Mutating a nanobody against a MerR-type protein

The target was an HTH merR-type domain-containing protein: MAYTIKEVEEKTGISCFTLRFWATKGVFAFVERDKNGVKYFSDKDLEWVRWVDWLRKTGMPIKDIVAYIHACHQGLDTMPMRKKMLDKQYEMLMQNIADLQNIAQHLEKKIGIYADSIAQQGKDLLNPKSNQYLSCKTVKRKSPKKIAEATANIAETTKKIAQIASKTDNASKTTA

The starting binder was a nanobody (VHH): EVQLVESGGGLVQAGGSLRLSCVASGITFDFGFIAWYRQPPGNERDWVATILPRFTLYADSVKGRFTVSRDNAKNTLYLQMNSLEPEDTATYYCWDFKNKIWGQGTLVTVSS

Backbone model:
């Protein structure tokens, strides 16, 4: 089968604007042209498009992707080199994942502090504009009764948030 | 006309060092597309190292012993080879794999 850029967009979900941008960077140097100079993509070229999209999602820059594609077109001699390109990209991706996990953990702790403050009708501890601002210090404990009440209020709020999220997901996926 | 010329090969004893050069003429190097390969006597070519925009990559067999560097003013790529072993005996080539241009090669012989 031979596909136009628009048909490639339909088959892959990658926008025509993105595909044209890749073309200007040399990603499609090996894609054939018809008698009018218009690029036409084979079924194998669609696999290249999907590979390029996937490599981009790992964070590989376009220049490195073009080098990878040129290496592929040279055949087996470049296989060890191509593996090392992917090894390095995998290493970088795993480092980014670890960084994001640490950020998410810090965000979770800050959300907990807000939940405690709301439950205790408490201080504005994480707002730098507040006189109560507490950067890295530990919040002092409240009486057991107020802690018990705050815990109950947090649990109720958590249920409501979960119910709202479930309704939103159902509305976007459910027909009438 | 585009040409790649390697030099710096020779006979060296095990544990020694050599520096190979790859000089391009007719074009400026495109740094994302140049690799060093070697061909041991009677064997197929093996990948040695590749210079990329973000990194230089090395085959496991040479990592830590070989270093690629460049001199843009001289349009030259270097391969510094340290702690040479008899298994490093080969003809060494630089290769522009975008333009499909190989150099003539330079012979490195490592004696025990």
């Amino acid at each position: 089968m031979a596909y136009t850029i628009k048909e490639v967009e339909e088959k892959t979900g990658i926008s025509c604007f993105t595909l044209r941008f890749w073309a200007t960077k040399g990603v499609f140097a090996f894609v054939e042209r018809d008698k009018n100079g218009v690029k036409y993509f084979s079924d194998k070229d669609l696999e290249w498009v999907r590979w390029v999209d996937w490599l981009r999602k790992t964070g590989m820059p376009i220049k490195d992707i073009v080098a990878y594609i040129h290496a592929c077109h040279q055949g087996l001699d470049t296989m060890p080199m191509r593996k090392k390109m992917l090894d390095k990209q995998y290493e970088m991706l795993m480092q980014n994942i670890a960084d994001l996990q640490n950020i998410a953990q810090h965000l979770e702790k800050k959300i907990g502090i807000y939940a405690d403050s709301i439950a205790q009708q408490g201080k504005d501890l994480l707002n730098p504009k507040s006189n109560q601002y507490l950067s890295c210090k530990t919040v002092k404990r409240k009486s057991p009764k107020k802690i018990a009440e705050a815990t109950a209020n947090i649990a109720e709020t958590t249920k409501k948030i979960a119910q709202i999220a479930s309704k939103t997901d159902n509305a976007s996926k459910t027909t009438a | 006309e585009v040409q790649l010329v390697e030099s710096g090969g020779g006979l060296v004893q095990a544990g020694g060092s050599l520096r190979l050069s790859c000089v391009a003429s007719g074009i400026t190097f495109d740094f994302g597309f140049i690799a060093w390969y070697r061909q041991p006597p009677g064997n197929e070519r093996d990948w040695v190292a590749t210079i990329l925009p973000r990194f230089t990559l090395y085959a496991d067999s040479v990592k830590g012993r070989f270093t690629v560097s460049r001199d843009n003013a001289k349009n030259t790529l270097y391969l510094q080879m340290n702690s040479l072993e008899p298994e490093d005996t080969a003809t060494y080539y630089c290769w522009d794999f975008k333009n499909k241009i190989w150099g003539q090669g330079t012979l490195v012989t490592v004696s025990s």

Residues are numbered sequentially along each chain, without an antibody scheme. All structures, and every verdict on binding, were computed rather than measured.

The site was mostly helical, running from target P61 to M92. It mixed nonpolar target residues (V66, A67, A71, M81, M85) with polar and charged ones (D64, H70, Q74, D77, K84, K88). The nanobody met it with all three CDR loops and part of its framework.

1. The first step was R54->T in CDR2. The arginine had touched target P61 and M92, with a salt bridge to D64 and a hydrogen bond to Q89. Predicted binding was enhanced, and the variant became the running best. Threonine stayed against target P61 and hydrogen-bonded to D64 through both backbone and side chain, suggesting that a short hydroxyl residue suited this carboxylate better than a long, flexible cation.

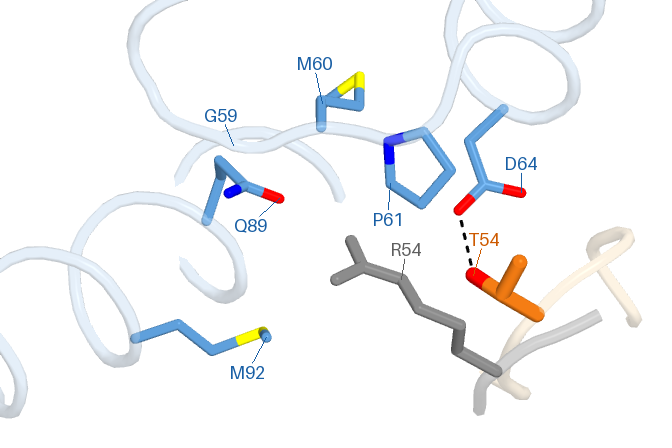
R54->T near target P61, D64, Q89 and M92, with the old side chain gray, the new one orange and target residues blue. The close-ups each come from a single predicted structure, whose polar contacts are dashed; the text follows the consensus of the predictions, so the two can differ.

2. K100->H replaced a CDR3 lysine that lay against target Q74. The mutation made modelled binding stronger and was carried forward. Histidine kept that contact and added a hydrogen bond to the same glutamine, a likely source of the gain.

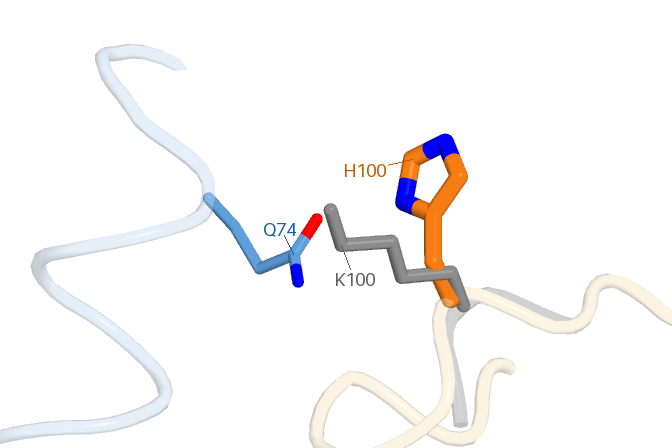
K100->H beside target Q74.

3. L52->N changed a CDR2 leucine that touched target M85. It made for a far worse predicted binder and was dropped. The variant could not be placed reliably on the target, so its contacts were unknown. A polar amide was probably a poor partner for the nonpolar methionine.

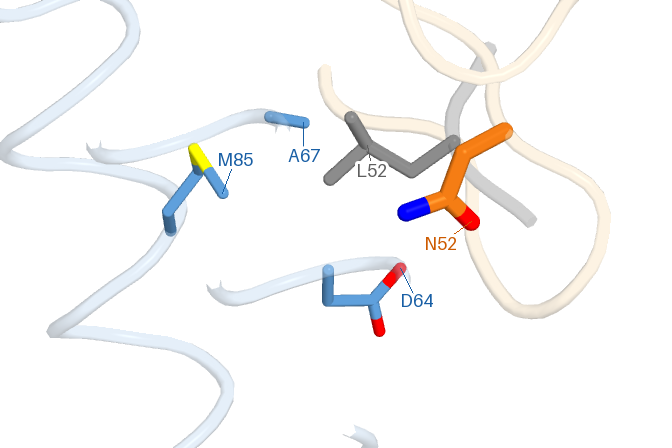
L52->N, laid onto the earlier design's pose, with target D64, A67 and M85.

4. F33->I removed a CDR1 ring that covered target V66, A67 and H70. The interface was predicted to be far less stable, and F33 stayed. No dependable binding geometry emerged. Since isoleucine is also hydrophobic, the ring's size and flat shape presumably mattered.

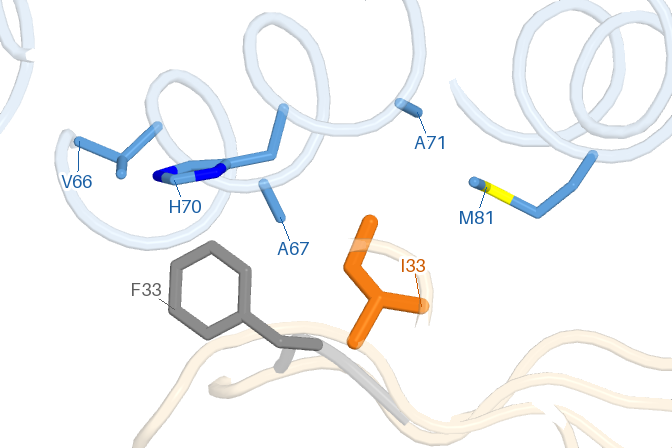
F33->I among target V66, A67, H70, A71 and M81.

5. This step examined G32->D/T54->S. The CDR1 glycine had only grazed target A67, while the threonine had touched target P61 and hydrogen-bonded to D64. Computed binding was enhanced, and both mutations entered the running best. Aspartate made as little contact as glycine had, serine hydrogen-bonded to target D64 through backbone and side chain, and binder F55 regained a contact with target M92 lost in step 1. The smaller serine may have let CDR2 settle, but neither mutation could be credited alone.

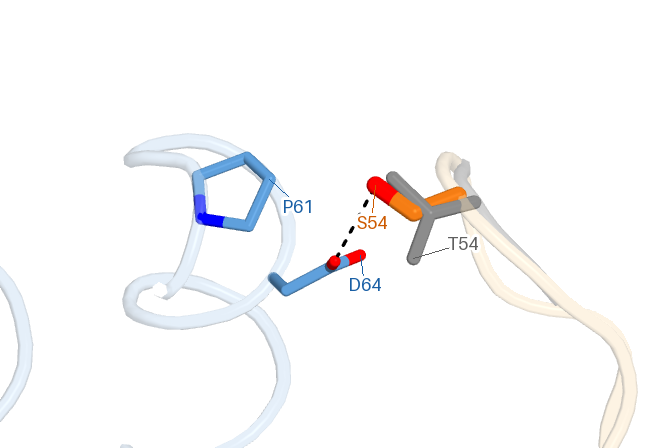
T54->S with target P61 and D64.

6. P53->S replaced a CDR2 proline resting on target K63. It left predicted binding about the same and was not kept. Serine held that contact and hydrogen-bonded to target D64, and binder D32 formed a salt bridge with target K63. However, binder S54 lost its backbone bond to target D64, so gains and losses may have cancelled.

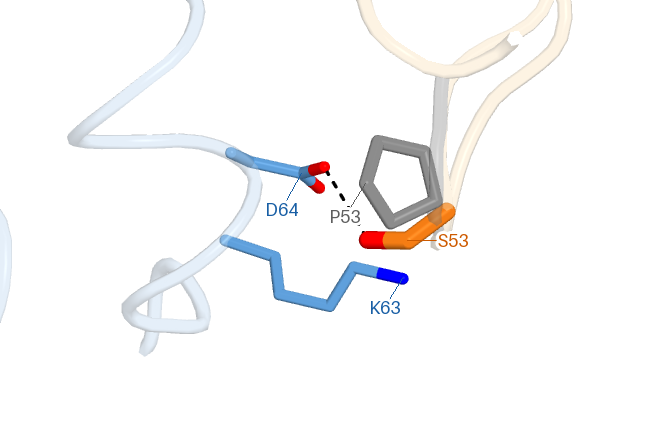
P53->S with target K63 and D64.

7. L52->K/L57->I altered two CDR2 leucines. Both had touched target M85, and L57 had also reached target K84 and K88. The pair made for a far worse binder in the prediction and was discarded. No reliable complex was obtained. In light of step 3, a charge beside the methionine was the likelier cause, although the isoleucine was never tested separately.

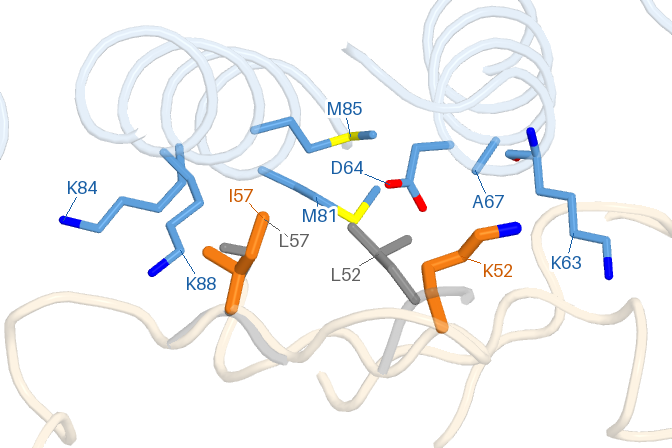
L52->K/L57->I, laid onto the earlier design's pose, near target D64, A67, K84, M85 and K88.

8. K98->Y exchanged a CDR3 lysine that lay along target H70. The modelled interface was plausibly less stable, so the lysine remained. Tyrosine still touched that histidine, but binder F33 lost its contact with it, and binder W95 parted from target D77. The bulky ring may have unsettled its neighbours.

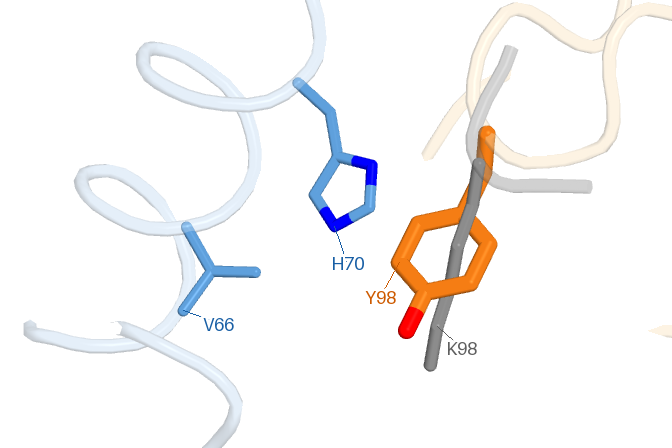
K98->Y with target V66 and H70.

9. Next came F97->L/K98->S in CDR3. The phenylalanine had contacted target A67, H70, A71 and M81, with a backbone hydrogen bond to Q74, and the lysine had touched target H70. Expected binding was diminished, and the pair was set aside. Leucine reached only target A71 and M81, serine scarcely met target H70, and binder F55 lost target M92. Both shorter side chains covered less surface, so either could have contributed.

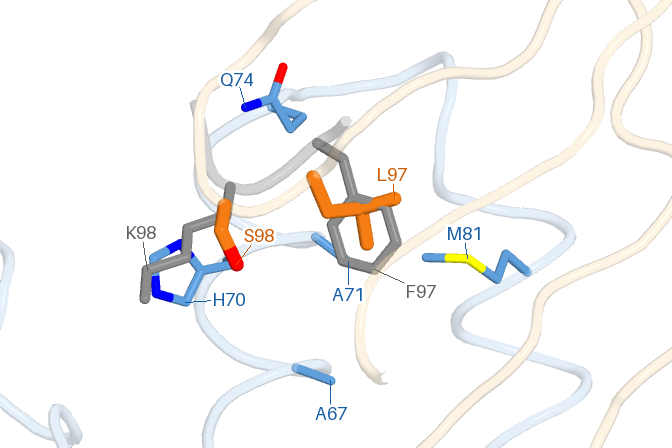
F97->L/K98->S with target A67, H70, A71, Q74 and M81.

10. W95->N replaced a CDR3 tryptophan lying against target Q74, D77 and T78. It made predicted binding stronger and joined the running best. Asparagine hydrogen-bonded to target Q74, while binder F97 and H100 gave up their bonds to that residue. The F97 side chain now leaned on the glutamine, and binder W102 reached target D77. A small amide probably suited this polar patch better than a large indole.

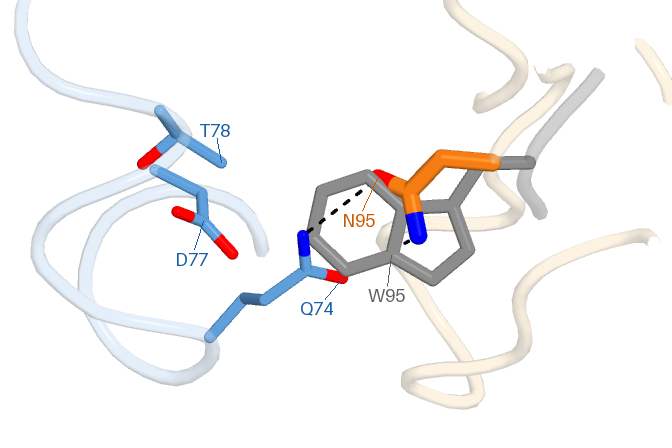
W95->N with target Q74, D77 and T78.

11. F97->V shortened the side chain that now spanned target A67, H70, A71, Q74 and M81. It made for a worse computed binder and was rejected. Valine touched only target A71 and Q74. Binder F33 traded target V66 for A71, and binder W102 lost target D77. As step 9 had hinted, the ring's reach seemed necessary to bridge this surface.

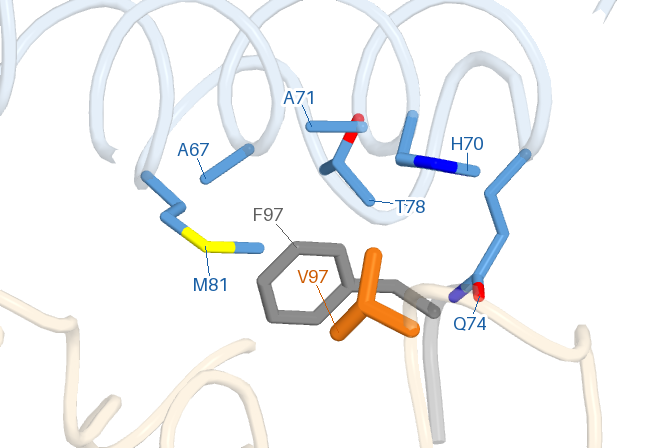
F97->V with target A67, H70, A71, Q74 and M81.

12. P53->L again replaced the proline next to target K63. The predicted interface was plausibly less stable, and proline was retained. Leucine touched target P61 instead and made a backbone hydrogen bond to target D64. Binder D32 gained a salt bridge with target K63, but the binder's own K63 came close to target K88. That repulsion, or a bulkier residue in the loop, may have outweighed the gains.

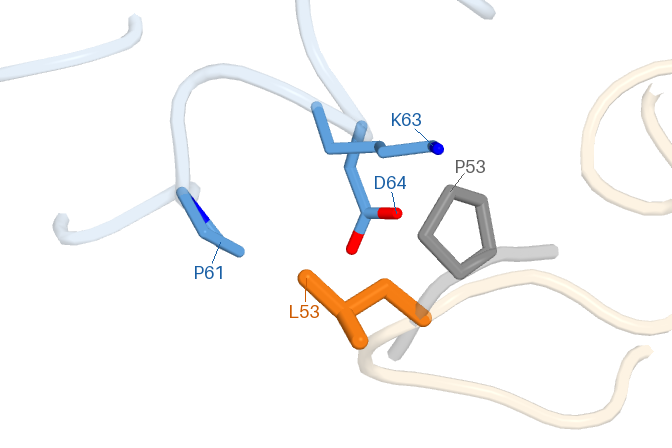
P53->L with target P61, K63 and D64.

13. This step examined L52->I, at the leucine contacting target M85. Modelled binding was essentially unaffected, and the running best stood. Isoleucine kept the methionine contact and also touched target D64 and A67. Taken with steps 3 and 7, this suggested that nonpolar character mattered more here than exact branching.

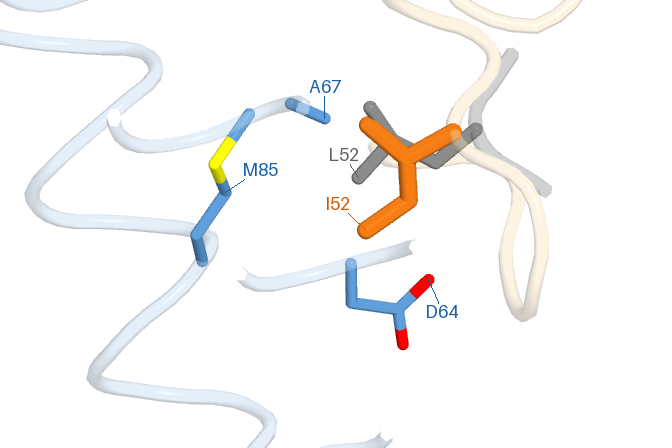
L52->I with target D64, A67 and M85.

14. F55->Y added a hydroxyl to the CDR2 ring that rested on target K88 and M92. It made little difference to predicted binding and was not adopted. Tyrosine preserved both contacts, touched target D64 and hydrogen-bonded to target Q89, while binder P53 also met target D64. The new bond may only have repaid the cost of taking the hydroxyl out of water.

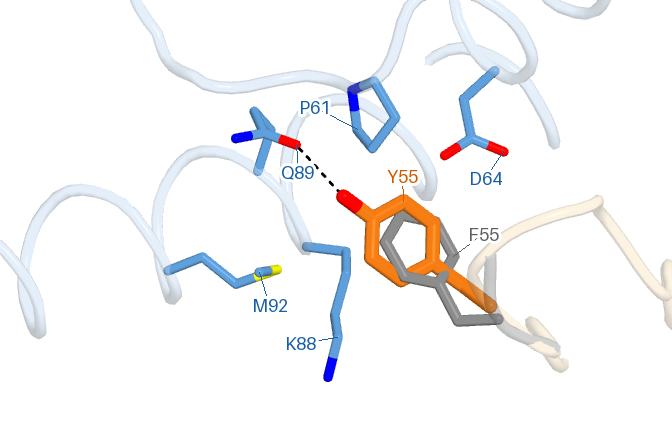
F55->Y with target D64, K88, Q89 and M92.

15. S54->D/F55->R changed both the serine bonded to target D64 and the ring on target K88 and M92. The pair made for a far worse predicted binder and was dropped. Aspartate put a negative charge beside target D64. Arginine formed a salt bridge with that residue and a hydrogen bond to target Q89, but lost the ring's contacts. Repulsion and lost packing were both plausible causes and could not be separated.

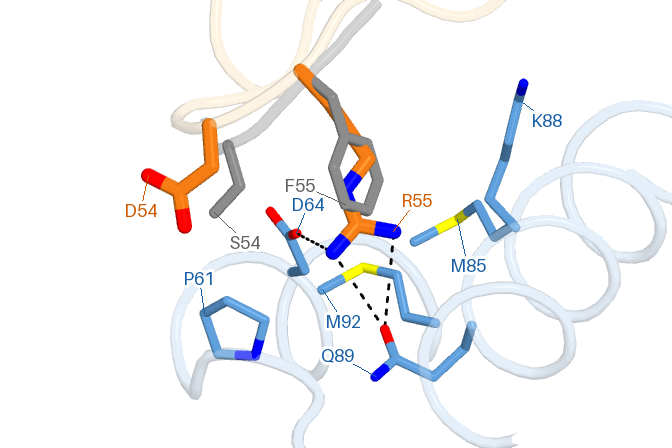
S54->D/F55->R with target D64, K88, Q89 and M92.

16. H100->K restored the original lysine where histidine had been touching target H73 and Q74. The computed interface was plausibly as stable as before, and histidine stayed. Lysine kept both contacts and hydrogen-bonded to the backbone of target H73, while binder P53 reached target D64. Histidine's earlier advantage may have faded when its bond to target Q74 disappeared in step 10.

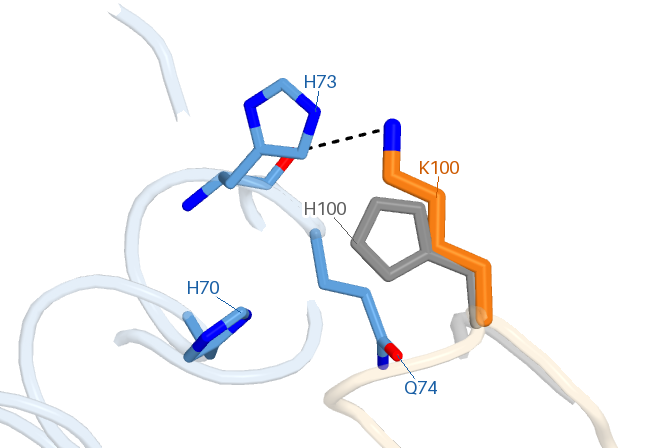
H100->K with target H70, H73 and Q74.

The overall best design came from step 10 and carried G32->D/R54->S/W95->N/K100->H. It was predicted to bind far better than the start, with moderate confidence in the modelled interface.

Its sequence was: EVQLVESGGGLVQAGGSLRLSCVASGITFDFDFIAWYRQPPGNERDWVATILPSFTLYADSVKGRFTVSRDNAKNTLYLQMNSLEPEDTATYYCNDFKNHIWGQGTLVTVSS

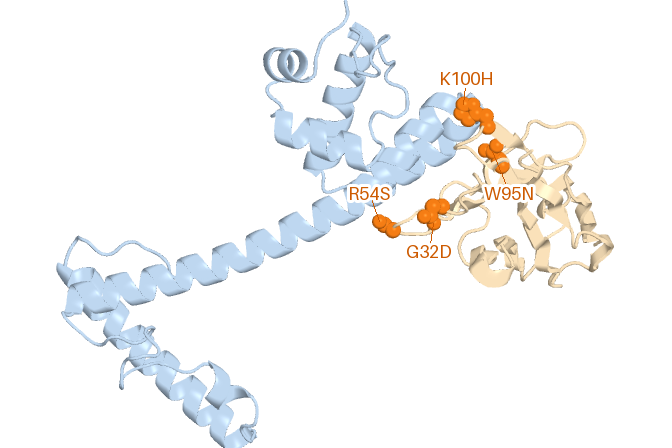
The final complex, with the target pale blue, the binder pale orange and side chains that differ from the start shown as orange spheres.

For this target, the predictions favored a nonpolar core flanked by small hydrogen-bonding residues. The core relied on aromatic rings at binder 33, over target V66, A67 and H70, and at binder 97, reaching from target A67 to M81. Leucine or isoleucine suited binder 52 against target M85, and phenylalanine or tyrosine suited binder 55 against target K88 and M92. Binder Y37, W47, T50 and D60 also lined the interface but were never varied.

At the polar patches, the predictions favored serine or threonine at binder 54 for target D64, and asparagine at binder 95 for target Q74. With that asparagine present, histidine or lysine served at binder 100. They disfavored smaller aliphatic residues at binder 33 and 97, a polar residue at 52, leucine at 53, tyrosine at 98, and aspartate at 54 combined with arginine at 55.